User: The target is a bacterial multi-ubiquitin domain-containing protein: MEQQQRIGTQVEGKFFTIFVDGKEFHLEQSTITGGEIMDLAGISRDVGLIQILEDGTQVQVQPDEVVELQPGRRFKKAPRFVRG

The starting binder is a nanobody: DVQLVESGGGLVQAGGSLGLSCAASGTIAKYNVMGWYRQAPGKQREMVATSIASGVTAYADSAKGRFTISRDNAKNTVYLQMNSLKPEDTAVYYCNYLEIRSDGGTIDYWGQGTQVTVSS

Predicted starting complex, target first:
Amino acid sequence: MEQQQRIGTQVEGKFFTIFVDGKEFHLEQSTITGGEIMDLAGISRDVGLIQILEDGTQVQVQPDEVVELQPGRRFKKAPRFVRG
Amino acid sequence: DVQLVESGGGLVQAGGSLGLSCAASGTIAKYNVMGWYRQAPGKQREMVATSIASGVTAYADSAKGRFTISRDNAKNTVYLQMNSLKPEDTAVYYCNYLEIRSDGGTIDYWGQGTQVTVSS
């Protein structure tokens, strides 16, 4: 007996917590696109989004890329290099 | 510029429910976040719930499971349904519109605030 035997139509993992630039978001869904994360956190598409993996590896997340949510996923806006 | 009009505040007994609405007018940016913040006396203003045009919603820990944000994009209006209210939910609730600019900057617009009072 697995996920579908819960009474009614309850959604498994009702809220997932993610962090974007250290700010905490509690999301009521299992997937999200990179663009939706950027919108939610106030990040322009021209800036871009980075996911920080558990081992510290940083990977770019494209606006159309679907991210499966797990508790504690961490993101930040992409760095901009400015040469003065 | 964007103007925000909140409504729906008031006095309610603990355990009760209350709905807030906020309509945005003016020049509506393609990318924006609308939501609700609140501020109790002596406390910092804190996020309660936010929503984006695609329907993604985010909640503060204190609001999840009790509050529901929804958004009508055709009316540029955001709603907050508050259930199971507690005295600690007493605060001035502010509508927020965050404009996300293509150059990477953001602009916040704030409503005038509406008082929500939850009596024990």

Where do they meet?

Expert: The binder's CDR2 loop covers the target's helical Glu36, Asp39 and Leu40 and reaches its strand at Phe25 and His26. CDR1 touches target Leu40 and Arg45, while CDR3 follows the target loop around Gly42 and Ser44. Numbering is sequential along each chain, with no antibody scheme. All structures and binding outcomes here are computed predictions, not experimental findings.

User: Is binding lost by swapping the binder's threonine 57 to glutamate and leucine 98 to tyrosine?

Expert: Yes, predicted binding declines. In CDR3, Tyr98 adds hydrogen bonds to the backbone of target Asp39 and Leu40, but CDR1 loses its packing against target Leu40 and Arg45, which may outweigh them. The starting design stays.

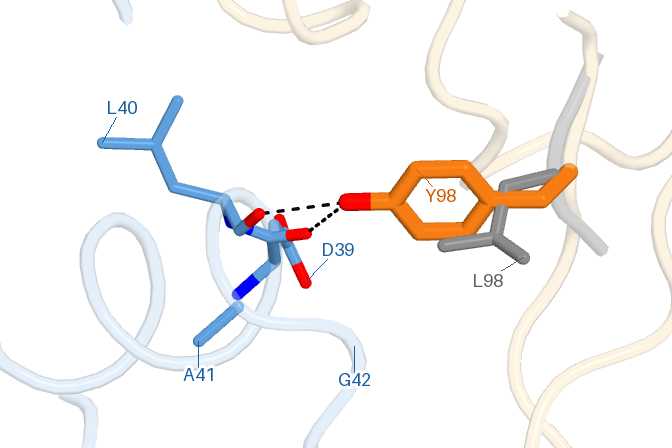
Leucine 98 to tyrosine near target Asp39 to Gly42, with the old side chain gray, the new orange and the target's residues blue. Each close-up shows one of several predicted models, with close polar atoms joined by dashes; only those that persist from model to model count as bonds in the text.

User: Is threonine 50 to valine with arginine 101 to alanine an upgrade?

Expert: Yes, a predicted upgrade, and both swaps carry forward. Val50 in CDR2 only grazes target Leu40, as threonine does, and Ala101 in CDR3 keeps the backbone hydrogen bond to target Ser44. Binder Met47 and Val56 gain packing on target Phe25 and Leu40 respectively, suggesting a snugger hydrophobic interface.

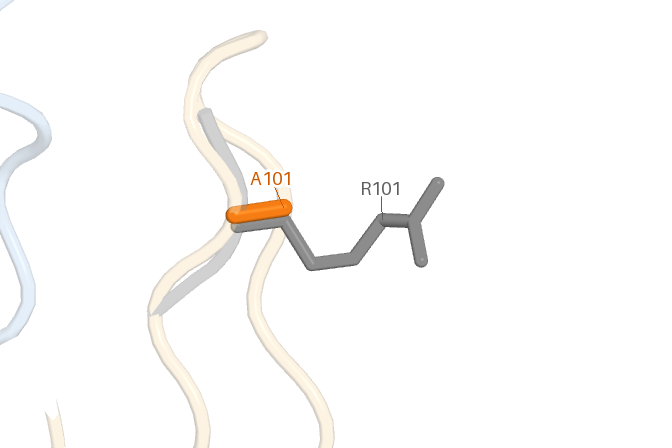
Arginine 101 to alanine, with no target residue close enough to draw.

User: Does the variant with tyrosine 31 to leucine and isoleucine 52 to leucine hold on more tightly?

Expert: Seemingly not; its modelled grip is looser than that of the best design so far. Leu31 largely gives up tyrosine's contact with target Arg45. Leu52 keeps the same helix contacts, but binder Val56 and Ala58 come off target Leu40. Either swap could be responsible.

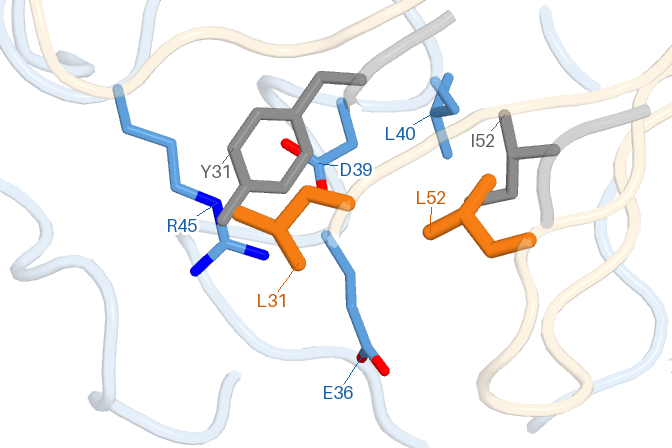
Isoleucine 52 to leucine and tyrosine 31 to leucine, with target Glu36, Asp39, Leu40 and Arg45.

User: Give a verdict on serine 102 to aspartate with aspartate 103 to serine: tighter, looser or the same?

Expert: About the same, by prediction, so neither is kept. These CDR3 positions lose backbone hydrogen bonds to target Ser44 and Arg80, which suggests those bonds contribute little.

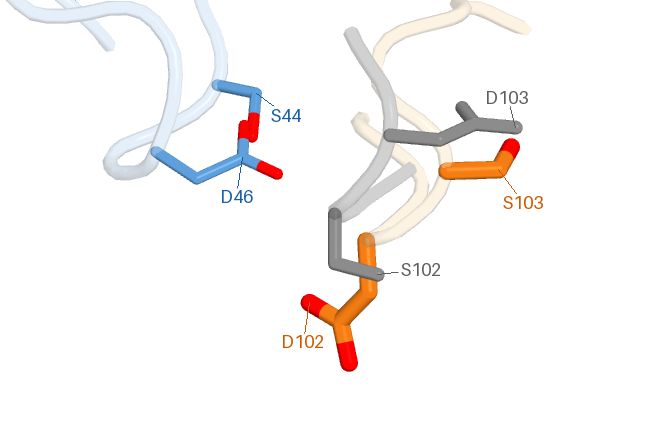
Serine 102 to aspartate and aspartate 103 to serine, with target Ser44 and Asp46.

User: Does tyrosine 31 to phenylalanine with glycine 104 to histidine strengthen binding?

Expert: No, predicted binding stays roughly level, and neither is kept. Phe31 still lies against target Arg45, so the ring may matter more than the hydroxyl. His104 loses only glycine's glancing contacts.

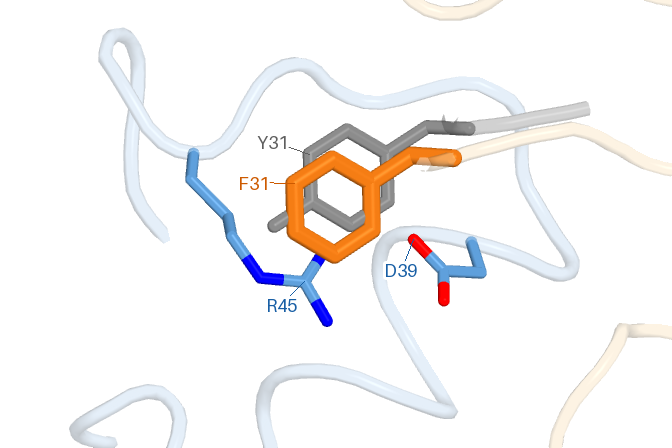
Tyrosine 31 to phenylalanine, with target Asp39 and Arg45.

User: Claim: tyrosine 31 to asparagine with isoleucine 100 to aspartate beats the best design so far. Agree or disagree?

Expert: Disagree; it is predicted to bind worse. Asn31 lets go of target Arg45. Asp100 hydrogen-bonds to that residue's backbone but loses isoleucine's packing on target Asp39 and Gly42, and two neighboring bonds to target Ser44 disappear. The polar gain seems insufficient compensation.

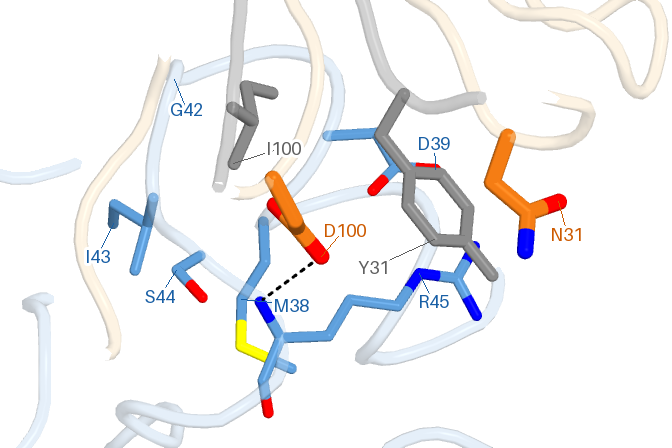
Isoleucine 100 to aspartate and tyrosine 31 to asparagine, with target Asp39, Gly42, Ser44 and Arg45.

User: Is binding lost with valine 33 to methionine and isoleucine 100 to asparagine?

Expert: Yes, computed binding declines. Met33 in CDR1 only brushes target Leu40, where valine packs. Asn100 bonds to the backbone of target Ser44, but binder Ala101 and Ser102 lose their bonds to that serine. Isoleucine's packing on target Asp39 and Gly42 also goes, another plausible cost.

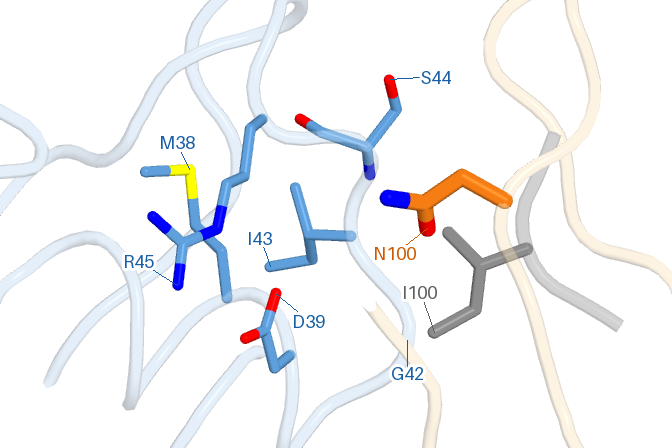
Isoleucine 100 to asparagine, with target Asp39, Gly42 and Ser44.

User: Is threonine 57 to valine with tyrosine 59 to glutamine an upgrade?

Expert: No, a predicted downgrade. In CDR2, Val57 stays peripheral, and Gln59 retains both the contact with target Phe15 and the backbone pairing with target His26. Binder Met47 leaves target Phe25, however, so the cost may be indirect.

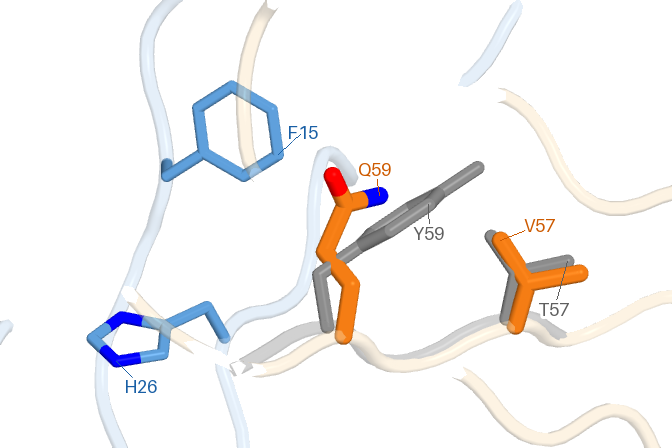
Tyrosine 59 to glutamine and threonine 57 to valine, with target Phe15 and His26.

User: Does the variant with tyrosine 31 to tryptophan and tyrosine 59 to leucine hold tighter?

Expert: Seemingly not; its predicted grip loosens. Both new residues keep their partners, but binder Met47 loses target Phe25 and binder Ala58 loses target Leu40. The altered shapes may disturb the surrounding packing.

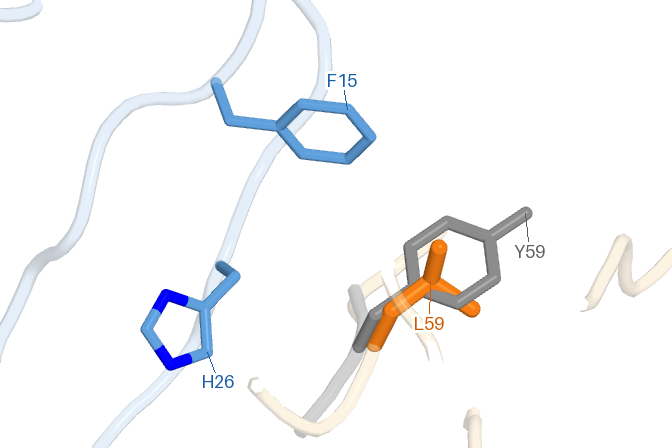
Tyrosine 59 to leucine, with target Phe15 and His26.

User: Your verdict on isoleucine 52 to lysine with valine 56 to isoleucine?

Expert: Far looser, by prediction. The original residues cover the target helix around Glu36 and Leu40. The variant cannot be placed reliably, so its contacts offer no explanation. Burying lysine's charge could be costly despite the nearby acids, but that is conjecture.

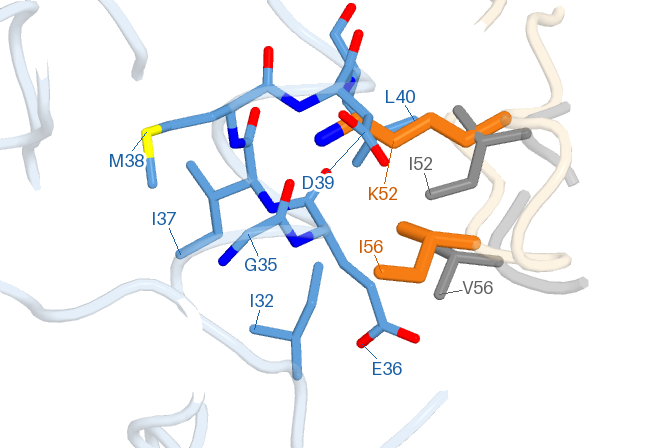
Isoleucine 52 to lysine and valine 56 to isoleucine, laid onto the earlier design's pose, with target Ile32, Glu36, Asp39 and Leu40.

User: Does tyrosine 31 to alanine with valine 33 to aspartate strengthen the hold?

Expert: No, modelled binding gets weaker. Ala31 no longer reaches target Arg45. Asp33 replaces packing on target Leu40 with a charge near that leucine and the target's acidic Asp39, probably an unfavorable setting.

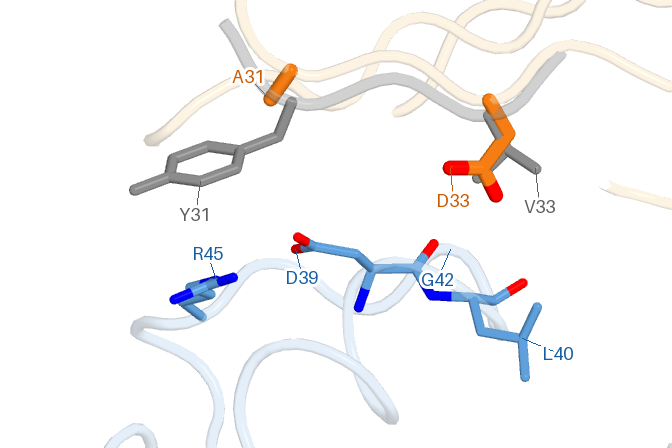
Valine 33 to aspartate and tyrosine 31 to alanine, with target Asp39, Leu40, Gly42 and Arg45.

User: Claim: serine 54 to lysine with aspartate 103 to glutamate makes a better binder. Agree?

Expert: Disagree; it is expected to bind worse. The small Ser54 hydrogen-bonds to target Glu36, whereas lysine finds no lasting contact despite its complementary charge. Glu103 loses the backbone bond to target Arg80, but that loss is tolerated in an earlier variant, casting more suspicion on Lys54.

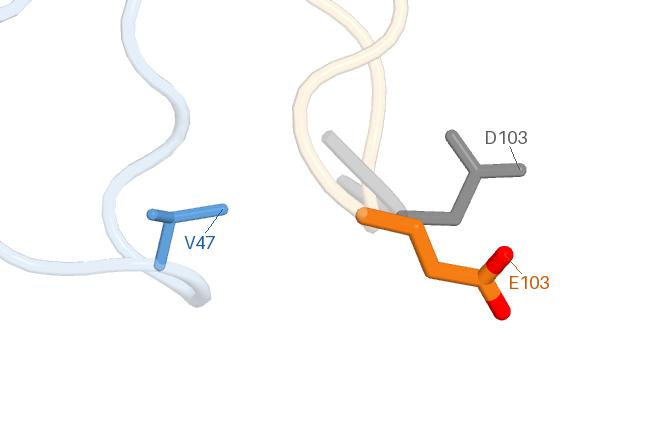
Aspartate 103 to glutamate, with target Val47.

User: Is binding lost with valine 50 to threonine and serine 102 to aspartate?

Expert: Yes, predicted binding declines. Asp102 keeps the backbone bond to target Ser44, and Thr50 still skims target Leu40. But the contact between binder Met47 and target Phe25, gained alongside Val50, disappears, hinting that position 50 prefers a nonpolar side chain.

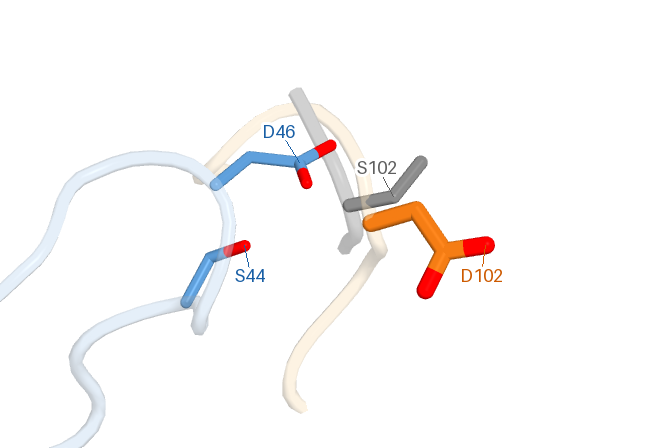
Serine 102 to aspartate, with target Ser44 and Asp46.

User: Is tyrosine 31 to arginine with threonine 57 to isoleucine an upgrade?

Expert: No, a computed downgrade. Arg31 still rests against target Arg45, but brings two positive charges together, which probably repel. Ile57 makes the same faint contacts as threonine.

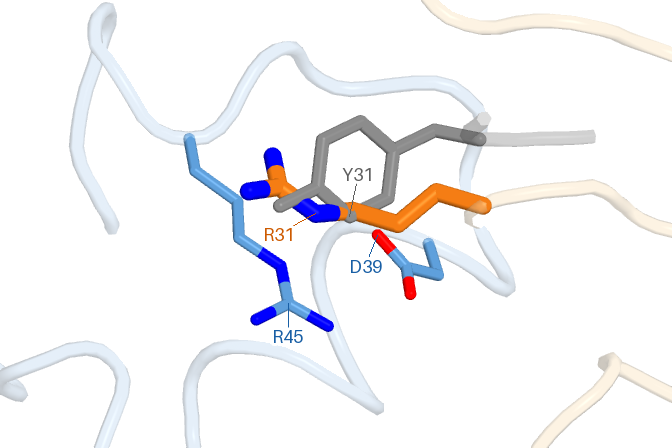
Tyrosine 31 to arginine, with target Asp39 and Arg45.

User: Does the variant with tyrosine 59 to tryptophan and leucine 98 to isoleucine grip more tightly?

Expert: Seemingly not; its modelled grip loosens. Trp59 adds contact with target Glu28, while Ile98 loses a light touch on target Gly42. Binder Met47 slips off target Phe25 and binder Ala101 loses its bond to target Ser44, possibly outweighing the larger ring's gain.

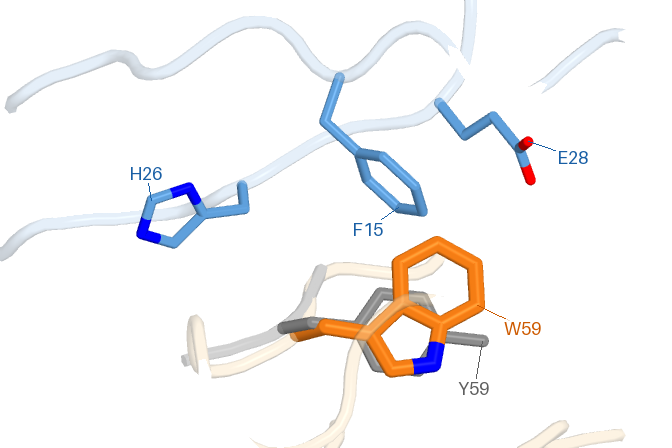
Tyrosine 59 to tryptophan, with target Phe15, His26 and Glu28.

User: Tighter, looser or the same for valine 33 to alanine with valine 50 to leucine?

Expert: Tighter, by prediction, and both swaps join the best design so far. Ala33 withdraws from target Leu40 as the longer Leu50 settles against it, and binder Tyr31 gains target Asp39. Shrinking one side chain may make room for the other, though neither swap appears alone.

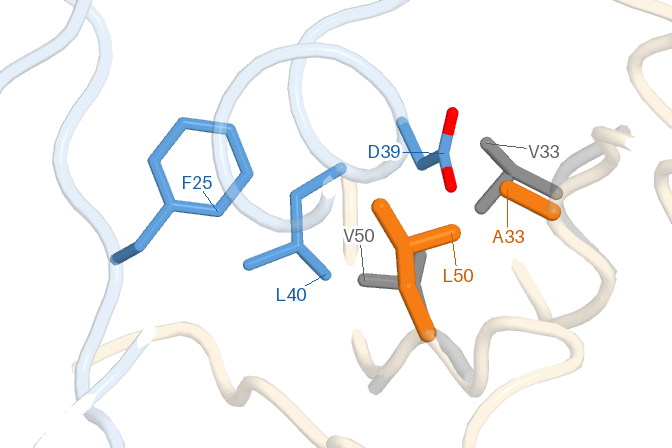
Valine 50 to leucine and valine 33 to alanine, with target Phe25, Asp39 and Leu40.

User: Does glycine 104 to threonine with threonine 106 to valine strengthen binding?

Expert: No, predicted binding stays about where it is, and neither is kept. Thr104 loses the backbone bonds that glycine now makes to target Ser44 and Asp46, while Val106 sits more fully against target Gly42. These effects may cancel, or both may be small.

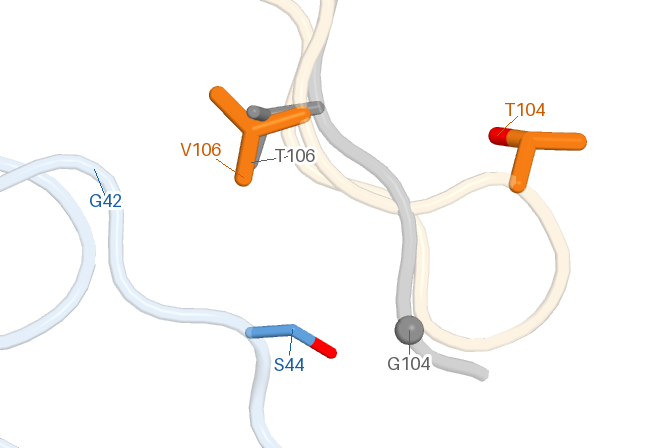
Glycine 104 to threonine and threonine 106 to valine, the old binder laid onto the new pose, with target Gly42 and Ser44.

User: Claim: tyrosine 31 to arginine with alanine 58 to valine beats the best design so far. Agree?

Expert: Disagree; it is predicted to bind far worse. Arg31 again puts a like charge beside target Arg45, and binder Ala101 loses its bond to target Ser44. Val58 adds target Leu27 to alanine's partners, Phe25 and Leu40. Crowding is possible, but the contacts do not fully explain so large a drop.

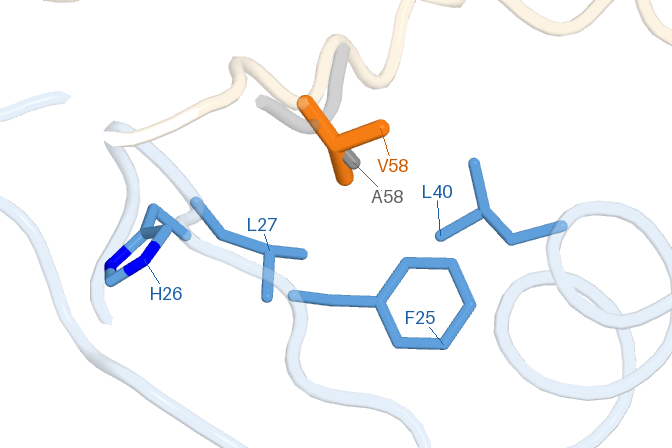
Alanine 58 to valine, with target Phe25, His26, Leu27 and Leu40.

User: Which design is best overall?

Expert: The one carrying valine 33 to alanine, threonine 50 to leucine and arginine 101 to alanine, predicted to bind far better than the start: DVQLVESGGGLVQAGGSLGLSCAASGTIAKYNAMGWYRQAPGKQREMVALSIASGVTAYADSAKGRFTISRDNAKNTVYLQMNSLKPEDTAVYYCNYLEIASDGGTIDYWGQGTQVTVSS

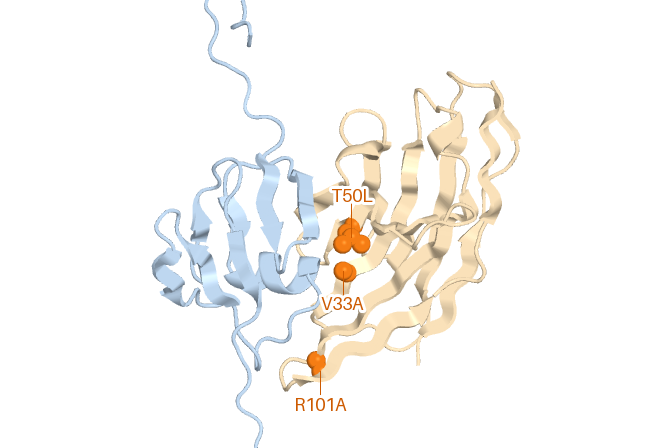
The whole final complex, target pale blue and binder pale orange, with side chains that differ from the start as orange spheres.

User: What does this target want from a binder?

Expert: The swaps come in pairs, so individual preferences are inferences. The predictions favor fitted nonpolar packing on the target's helix and Phe25, supplied by binder Met47, Leu50, Ile52 and Val56, with small alanines at 33 and 58. They also favor tyrosine or phenylalanine at 31 against target Arg45, a small hydrogen-bonding Ser54 at target Glu36, Tyr59 beside target Phe15 and His26, and hydrophobic Ile100 across target Asp39 and Gly42. Binder position 101 bonds through its backbone, so alanine suffices, and 102 to 104 tolerate some change.

The predictions argue against positive charge at binder positions 31, 52 and 54, aspartate at 33, extra bulk at 58, and trading away packing to gain a hydrogen bond.